Nanobody variants against an ABM domain-containing protein

The target is an ABM domain-containing protein from Methanobacteriaceae: MIIVNATITAKPGKRDELISKSQDLIKATRLEPGCISYNLYASTEDEDALVMIEQWENKEVLDTHMQTEHFKAFGVAIGDILAEELGIDLYSAEKV

The starting nanobody, numbered sequentially along its chain: EVQLVESGGGLVQAGGSLRLSCVASGIGASLKFVAWYRQPPGNERDWVATIIGRLTVYADSVKGRFTVSRDNAKNTLYLQMNSLEPEDTATYYCWDIFNDIWGQGTLVTVSS

All structures and binding outcomes here are computed, and none has been tested by experiment.

1. What does p.Phe33Gln do in the binder's CDR1, where phenylalanine rests against the target's helical Phe71 and Gly75? Prediction: the variant is expected to be a much weaker binder than the starting design, our reference. It finds no reliable pose. Glycine leaves a helix surface exposed, and a polar chain probably covers it poorly.

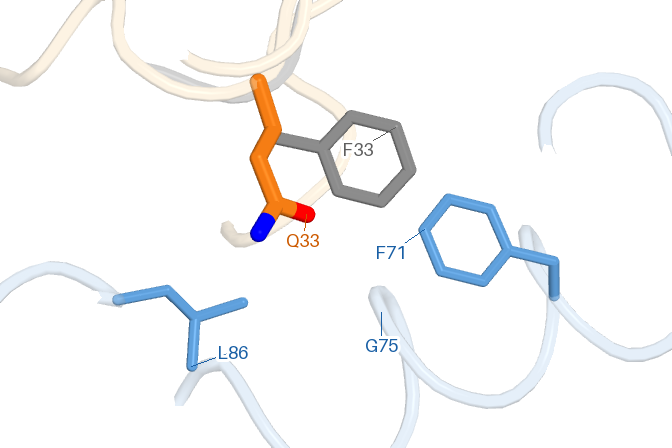
Replacement p.Phe33Gln, laid onto the reference pose near target Phe71, Gly75 and Leu86, with the old side chain gray, the new orange and target residues blue. Here and below, any dashes link polar atoms that lie close in one sampled model; a bond that most other predictions lack is treated as absent in the text.

2. How does leucine fare against the same target pair, Phe71 and Gly75, in p.Phe33Leu? Prediction: a weaker binder is expected. Its placement is uncertain, suggesting that hydrophobicity alone cannot replace the flat ring.

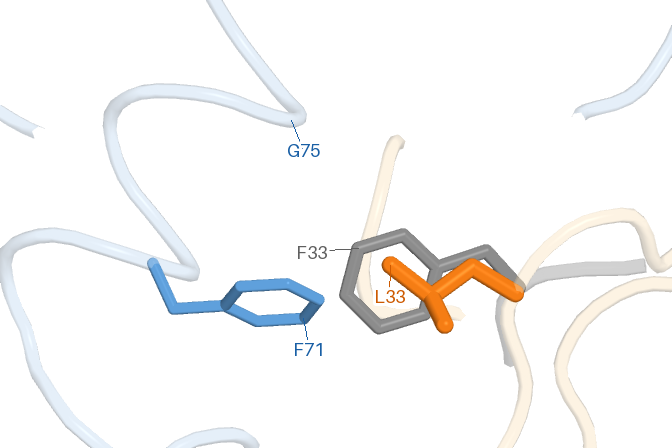
Replacement p.Phe33Leu beside target Phe71 and Gly75.

3. In CDR3, Asp100 lies against the target's Val76. What follows from p.Asp100Ser? Prediction: this variant is expected to bind more weakly, and it has no dependable pose. The lone valine contact hardly explains why aspartate's charge or size should matter.

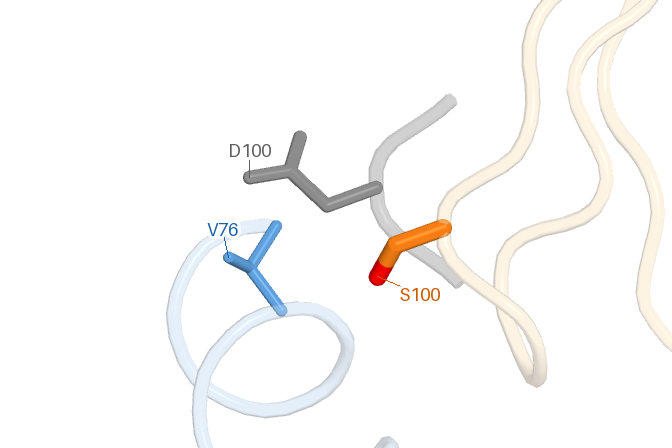
Replacement p.Asp100Ser beside target Val76.

4. What if p.Phe33Val puts a short, branched side chain where the ring meets target Phe71 and Gly75? Prediction: weaker binding is expected, with no settled pose. Glutamine, leucine and valine all fall short, so the ring's broad face probably matters.

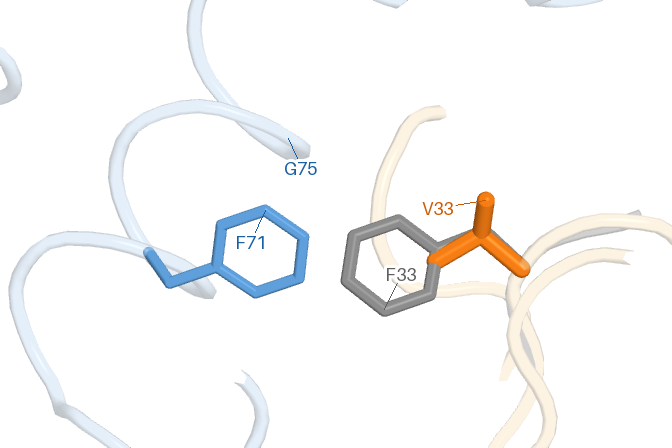
Replacement p.Phe33Val, laid onto the reference pose near target Phe71 and Gly75.

5. Trp95 in CDR3 leans on the target's Lys72 and Val76. How does p.Trp95Tyr compare? Prediction: we expect a weaker binder. Its docking is uncertain; tyrosine may be too narrow to cover both the valine and the lysine's hydrocarbon stem.

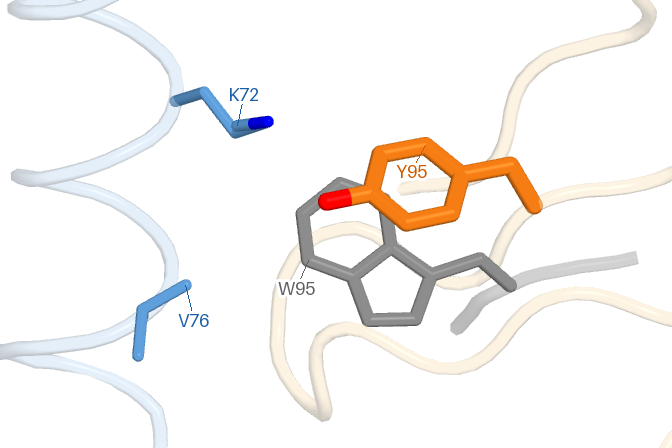
Replacement p.Trp95Tyr beside target Lys72 and Val76.

6. Thr50 in CDR2 only grazes the target's Met66 and Lys72. What comes of p.Thr50Asn? Prediction: the expected result is a weaker binder, lacking a trustworthy pose. Such light contacts offer little explanation, though threonine's branched shape may support the binder's own strand.

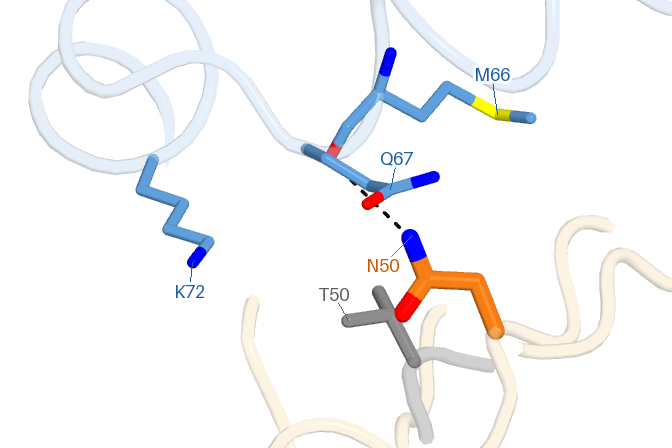
Replacement p.Thr50Asn near target Met66, Gln67 and Lys72.

7. Val57 in CDR2 sits against the target's helical Asp63 and Met66. What happens with p.Val57Ala? Prediction: this is expected to be a much stronger binder, and it becomes the reference. Alanine keeps both partners. Elsewhere, binder Ile52 reaches target Leu86, binder Phe98 reaches target Ile78, and the binder's Thr56 backbone hydrogen-bonds to target Lys59. Less bulk probably lets the surfaces settle closer.

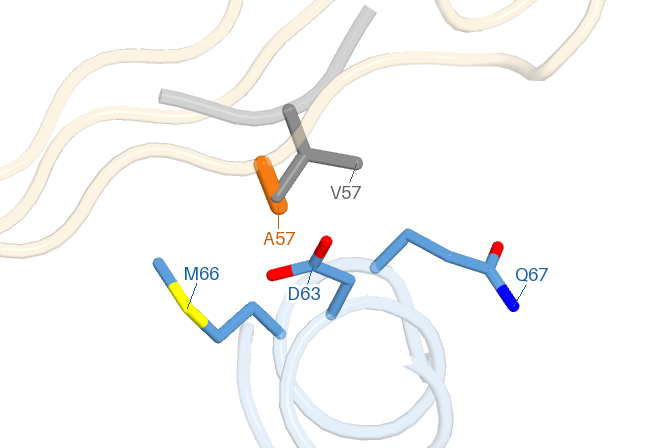
Replacement p.Val57Ala near target Asp63, Met66 and Gln67.

8. With Thr56 in CDR2 now bonded through its backbone to target Lys59, what does p.Thr56Val do? Prediction: a stronger binder is expected, and the replacement is carried forward. The hydrogen bond fades, and valine merely brushes target Lys59, Asp63 and Met66. These contacts do not explain the gain; valine may favor the local backbone shape.

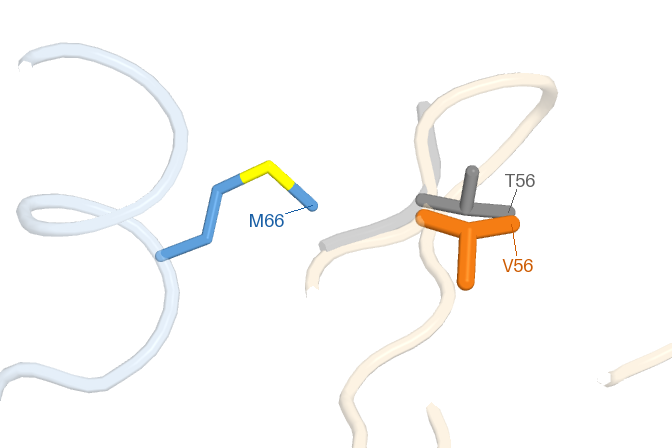
Replacement p.Thr56Val beside target Met66.

9. Ile52 in CDR2 nestles among the target's Phe71, Leu86 and Ile88. What is the effect of p.Ile52Val? Prediction: expected binding is about the same, so the reference stays. Valine loses Leu86 but keeps the others, while binder Leu55 gains target Leu62 and the Val56 backbone bonds to target Lys59. These shifts may offset the missing carbon.

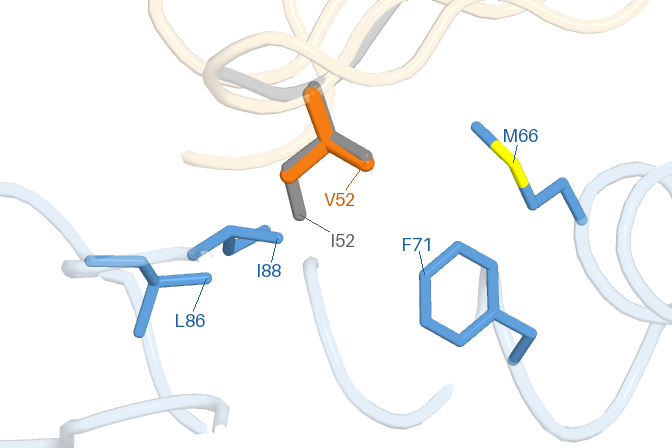
Replacement p.Ile52Val near target Met66, Phe71, Leu86 and Ile88.

10. Phe98 in CDR3 spans the target's helical Gly75, Ile78 and Gly79 and loop residues Leu82 and Leu86. How does p.Phe98Met fare? Prediction: a far weaker binder is expected. Methionine loses Gly75 and Ile78, although the binder's Val56 backbone bonds to target Lys59. A slender chain apparently cannot fill the space a ring does.

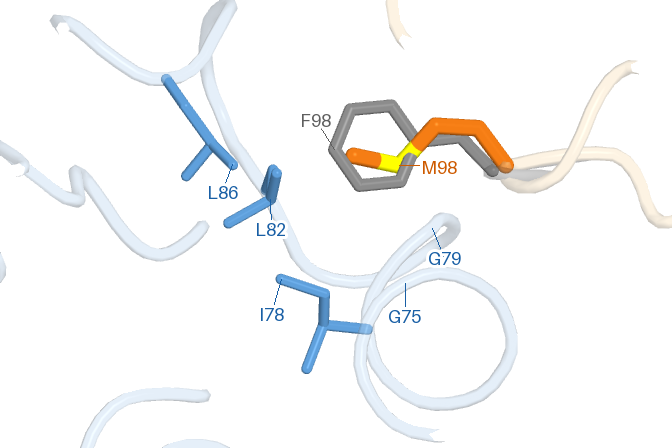
Replacement p.Phe98Met among target Gly75, Ile78, Gly79, Leu82 and Leu86.

11. And what does p.Phe98Asn do in that same hollow between the target's helix and loop? Prediction: this variant is expected to be a weaker binder. Asparagine hydrogen-bonds to the target's Gly75 backbone and touches Gly79, but leaves Ile78, Leu82 and Leu86; binder Ile52 also loses target Ile88. The bond seems not to repay the lost hydrophobic contact.

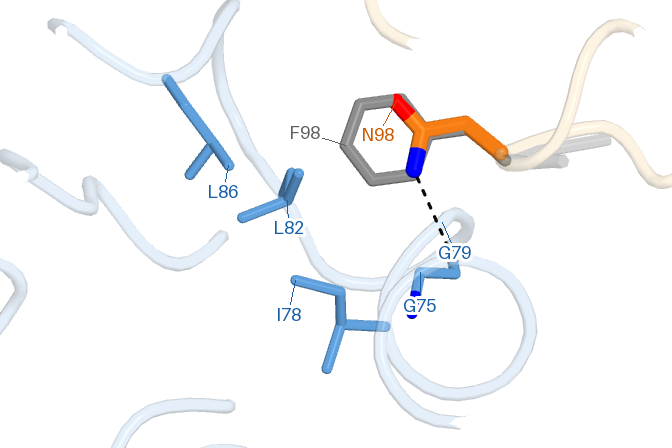
Replacement p.Phe98Asn among target Gly75, Ile78, Gly79, Leu82 and Leu86.

12. What about p.Thr50Ser, which removes a methyl from the threonine skimming target Met66 and Lys72? Prediction: much weaker binding is expected, and no convincing pose emerges. Serine keeps the hydroxyl but, like asparagine, lacks the beta branch. Shape may therefore matter, though the faint contacts cannot account for so large a loss.

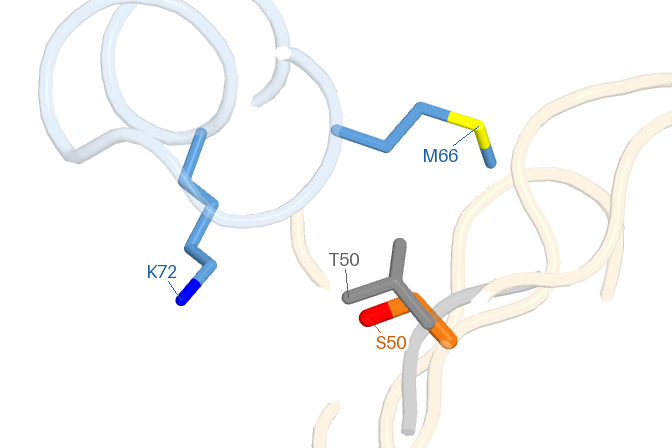
Replacement p.Thr50Ser, laid onto the reference pose near target Met66 and Lys72.

13. Lys32 in CDR1 lies against the target's Glu85 and forms a salt bridge with it. What does p.Lys32Tyr bring? Prediction: the variant is expected to bind about as well as the reference and is not kept. Tyrosine contacts target Glu85 and Leu86 and hydrogen-bonds to the latter's backbone, while binder Ile52 loses Leu86. Gains and losses may cancel, or the bridge may be worth little.

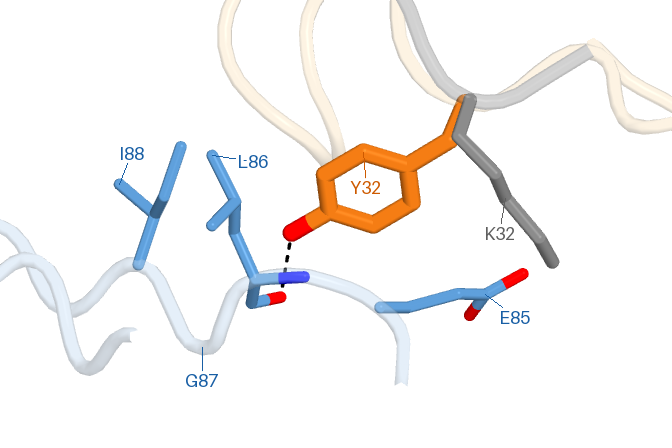
Replacement p.Lys32Tyr near target Glu85, Leu86, Gly87 and Ile88.

14. What if p.Lys32Gly removes the side chain that pairs with target Glu85 altogether? Prediction: it is expected to be a stronger binder and becomes the reference. Glycine makes no lasting target contact, so any benefit is probably indirect, perhaps through freeing CDR1. As with tyrosine, the salt bridge appears dispensable.

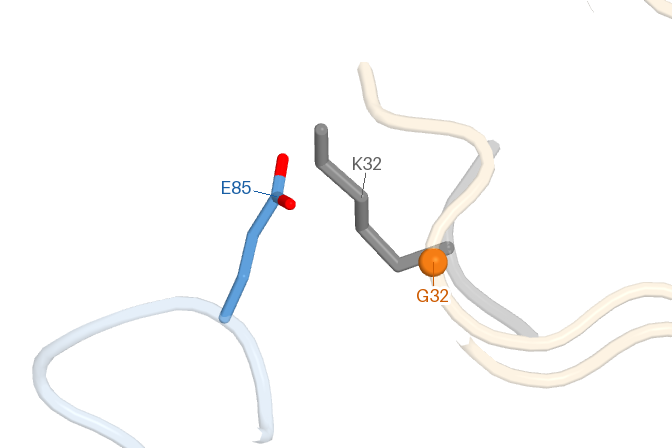
Replacement p.Lys32Gly near target Glu85.

15. Phe98 still covers target Gly75, Ile78, Gly79, Leu82 and Leu86. Where does p.Phe98Gln leave us? Prediction: with what is expected to be a much weaker binder. Glutamine retains only Gly79. Binder Arg70 gains a salt bridge with target Glu85, but binder Thr50 loses a hydrogen bond that the reference makes to the target's Met66 backbone. As with methionine and asparagine, incomplete filling is the likely cost.

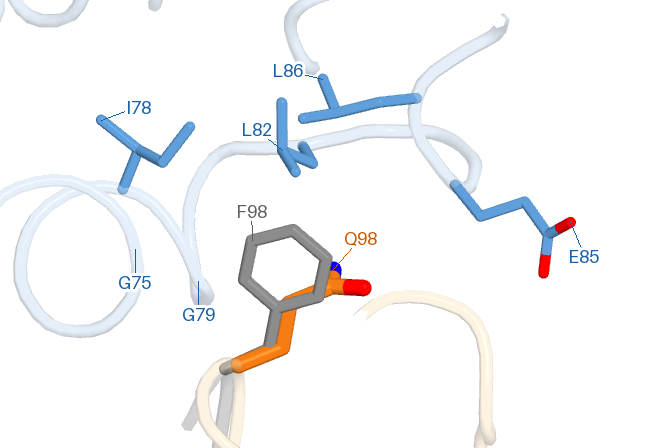
Replacement p.Phe98Gln near target Gly75, Ile78, Gly79, Leu82, Glu85 and Leu86.

16. Arg54 in CDR2 lightly touches the target's strand at Ile88 and Leu90. How does p.Arg54Lys compare? Prediction: expected binding is essentially unchanged, and the reference stands. Lysine brushes target Ile88 and Asp89, suggesting a peripheral position where either positive side chain serves.

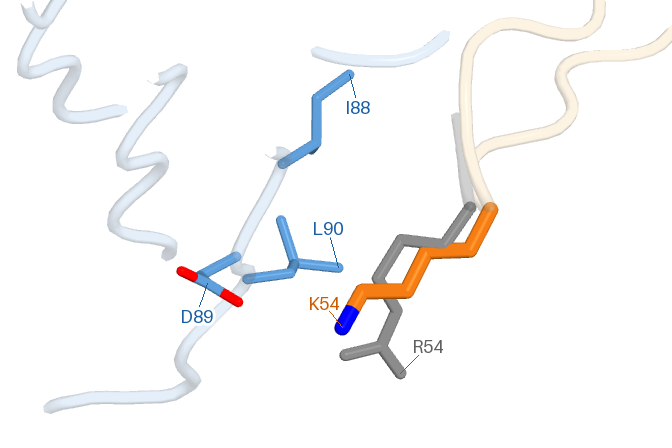
Replacement p.Arg54Lys near target Ile88, Asp89 and Leu90.

17. Leu55 in CDR2 fits between the target's helical Met66 and strand residues Ile88 and Leu90. What results from p.Leu55Phe? Prediction: we expect a far weaker binder. The ring keeps Met66 and Leu90 and adds target Lys59 and Leu62, but loses Ile88. It may be too bulky for leucine's seat and so shifts toward the helix.

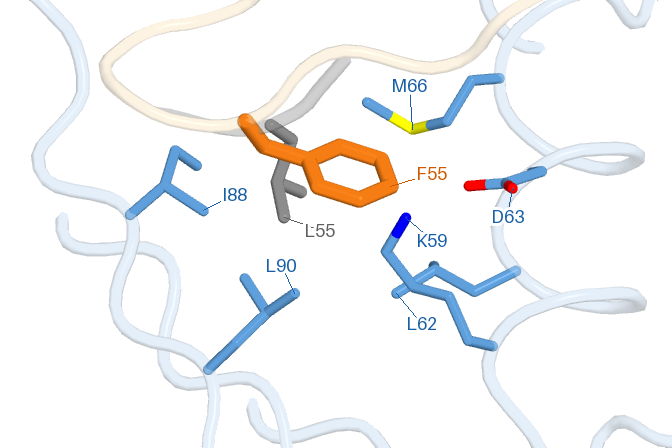
Replacement p.Leu55Phe near target Lys59, Leu62, Asp63, Met66, Ile88 and Leu90.

18. Ile97 in CDR3 lies along the target's Lys72, Gly75 and Val76. What does p.Ile97Gln change? Prediction: a much weaker binder is expected. The packing gives way to a hydrogen bond between this residue's backbone and that of Val76. Binder Arg54 and Arg70 gain salt bridges with target Asp89 and Glu85 respectively, while Thr50 loses its bond to target Met66. The new polar links apparently cannot replace close nonpolar contact.

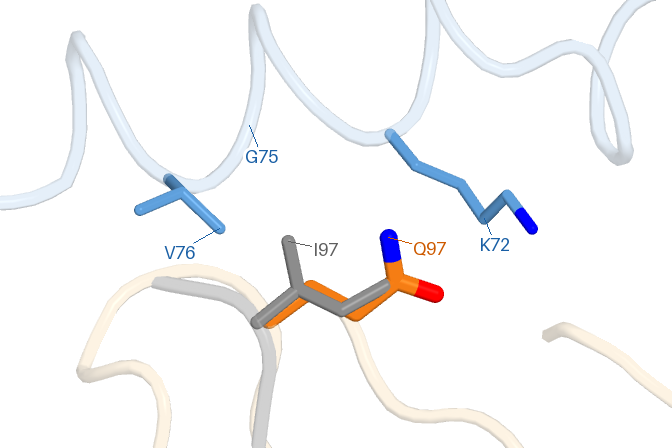
Replacement p.Ile97Gln beside target Lys72, Gly75 and Val76.

19. Ile52 now contacts the target's Phe71 and Leu86. What happens with p.Ile52Arg? Prediction: this variant is expected to be a far weaker binder. Arginine forms a salt bridge with target Glu54, keeps Phe71 and trades Leu86 for Ile88. Burying a long, charged chain probably costs too much in a site that accepts compact valine.

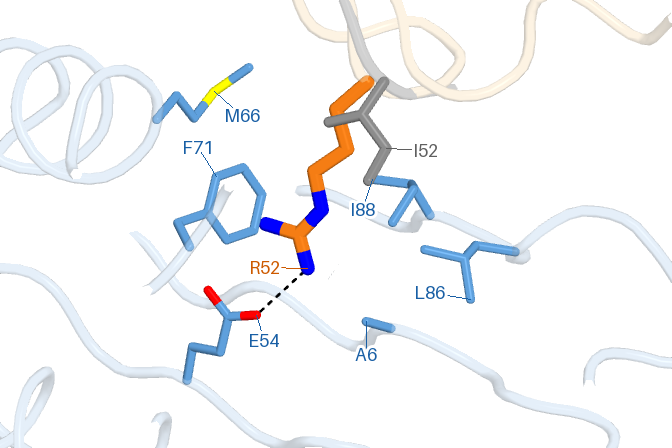
Replacement p.Ile52Arg near target Ala6, Glu54, Met66, Phe71, Leu86 and Ile88.

The best design carries p.Lys32Gly + p.Thr56Val + p.Val57Ala. It has a confidently modelled interface and is expected to be a much stronger binder than the start.

Its sequence: EVQLVESGGGLVQAGGSLRLSCVASGIGASLGFVAWYRQPPGNERDWVATIIGRLVAYADSVKGRFTVSRDNAKNTLYLQMNSLEPEDTATYYCWDIFNDIWGQGTLVTVSS

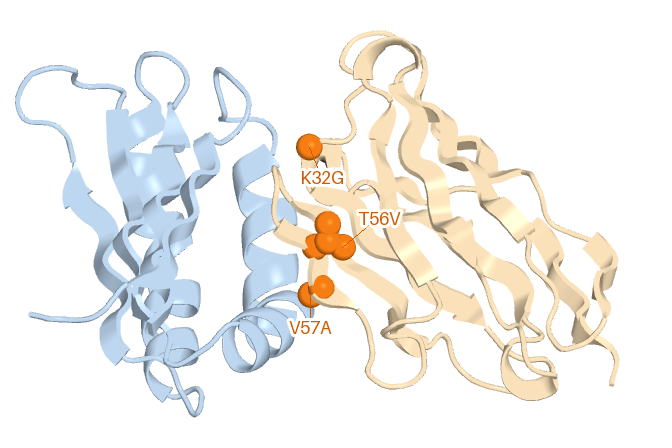
The final complex, with the target pale blue, the binder pale orange and the changed side chains as orange spheres.

What does this target want from a binder? The predictions favor broad aromatic side chains along its helix: binder Phe33 over target Phe71 and Gly75, Trp95 against Lys72 and Val76, and Phe98 between the helical glycines and the loop leucines. They favor aliphatic residues alongside, with isoleucine or valine at binder position 52, leucine at 55 and isoleucine at 97. Binder Thr50, which bonds to the target's Met66 backbone, and Asp100 are also worth keeping. Framework Tyr37 and Trp47 meet target Lys72 and Gln67 respectively, but were not varied.

Elsewhere in the binder, the predictions prefer alanine at 57, valine at 56 and glycine at 32. They disfavor shrinking the aromatic anchors, enlarging Leu55, and trading hydrophobic contact for polar or charged side chains, even when a new hydrogen bond or salt bridge appears.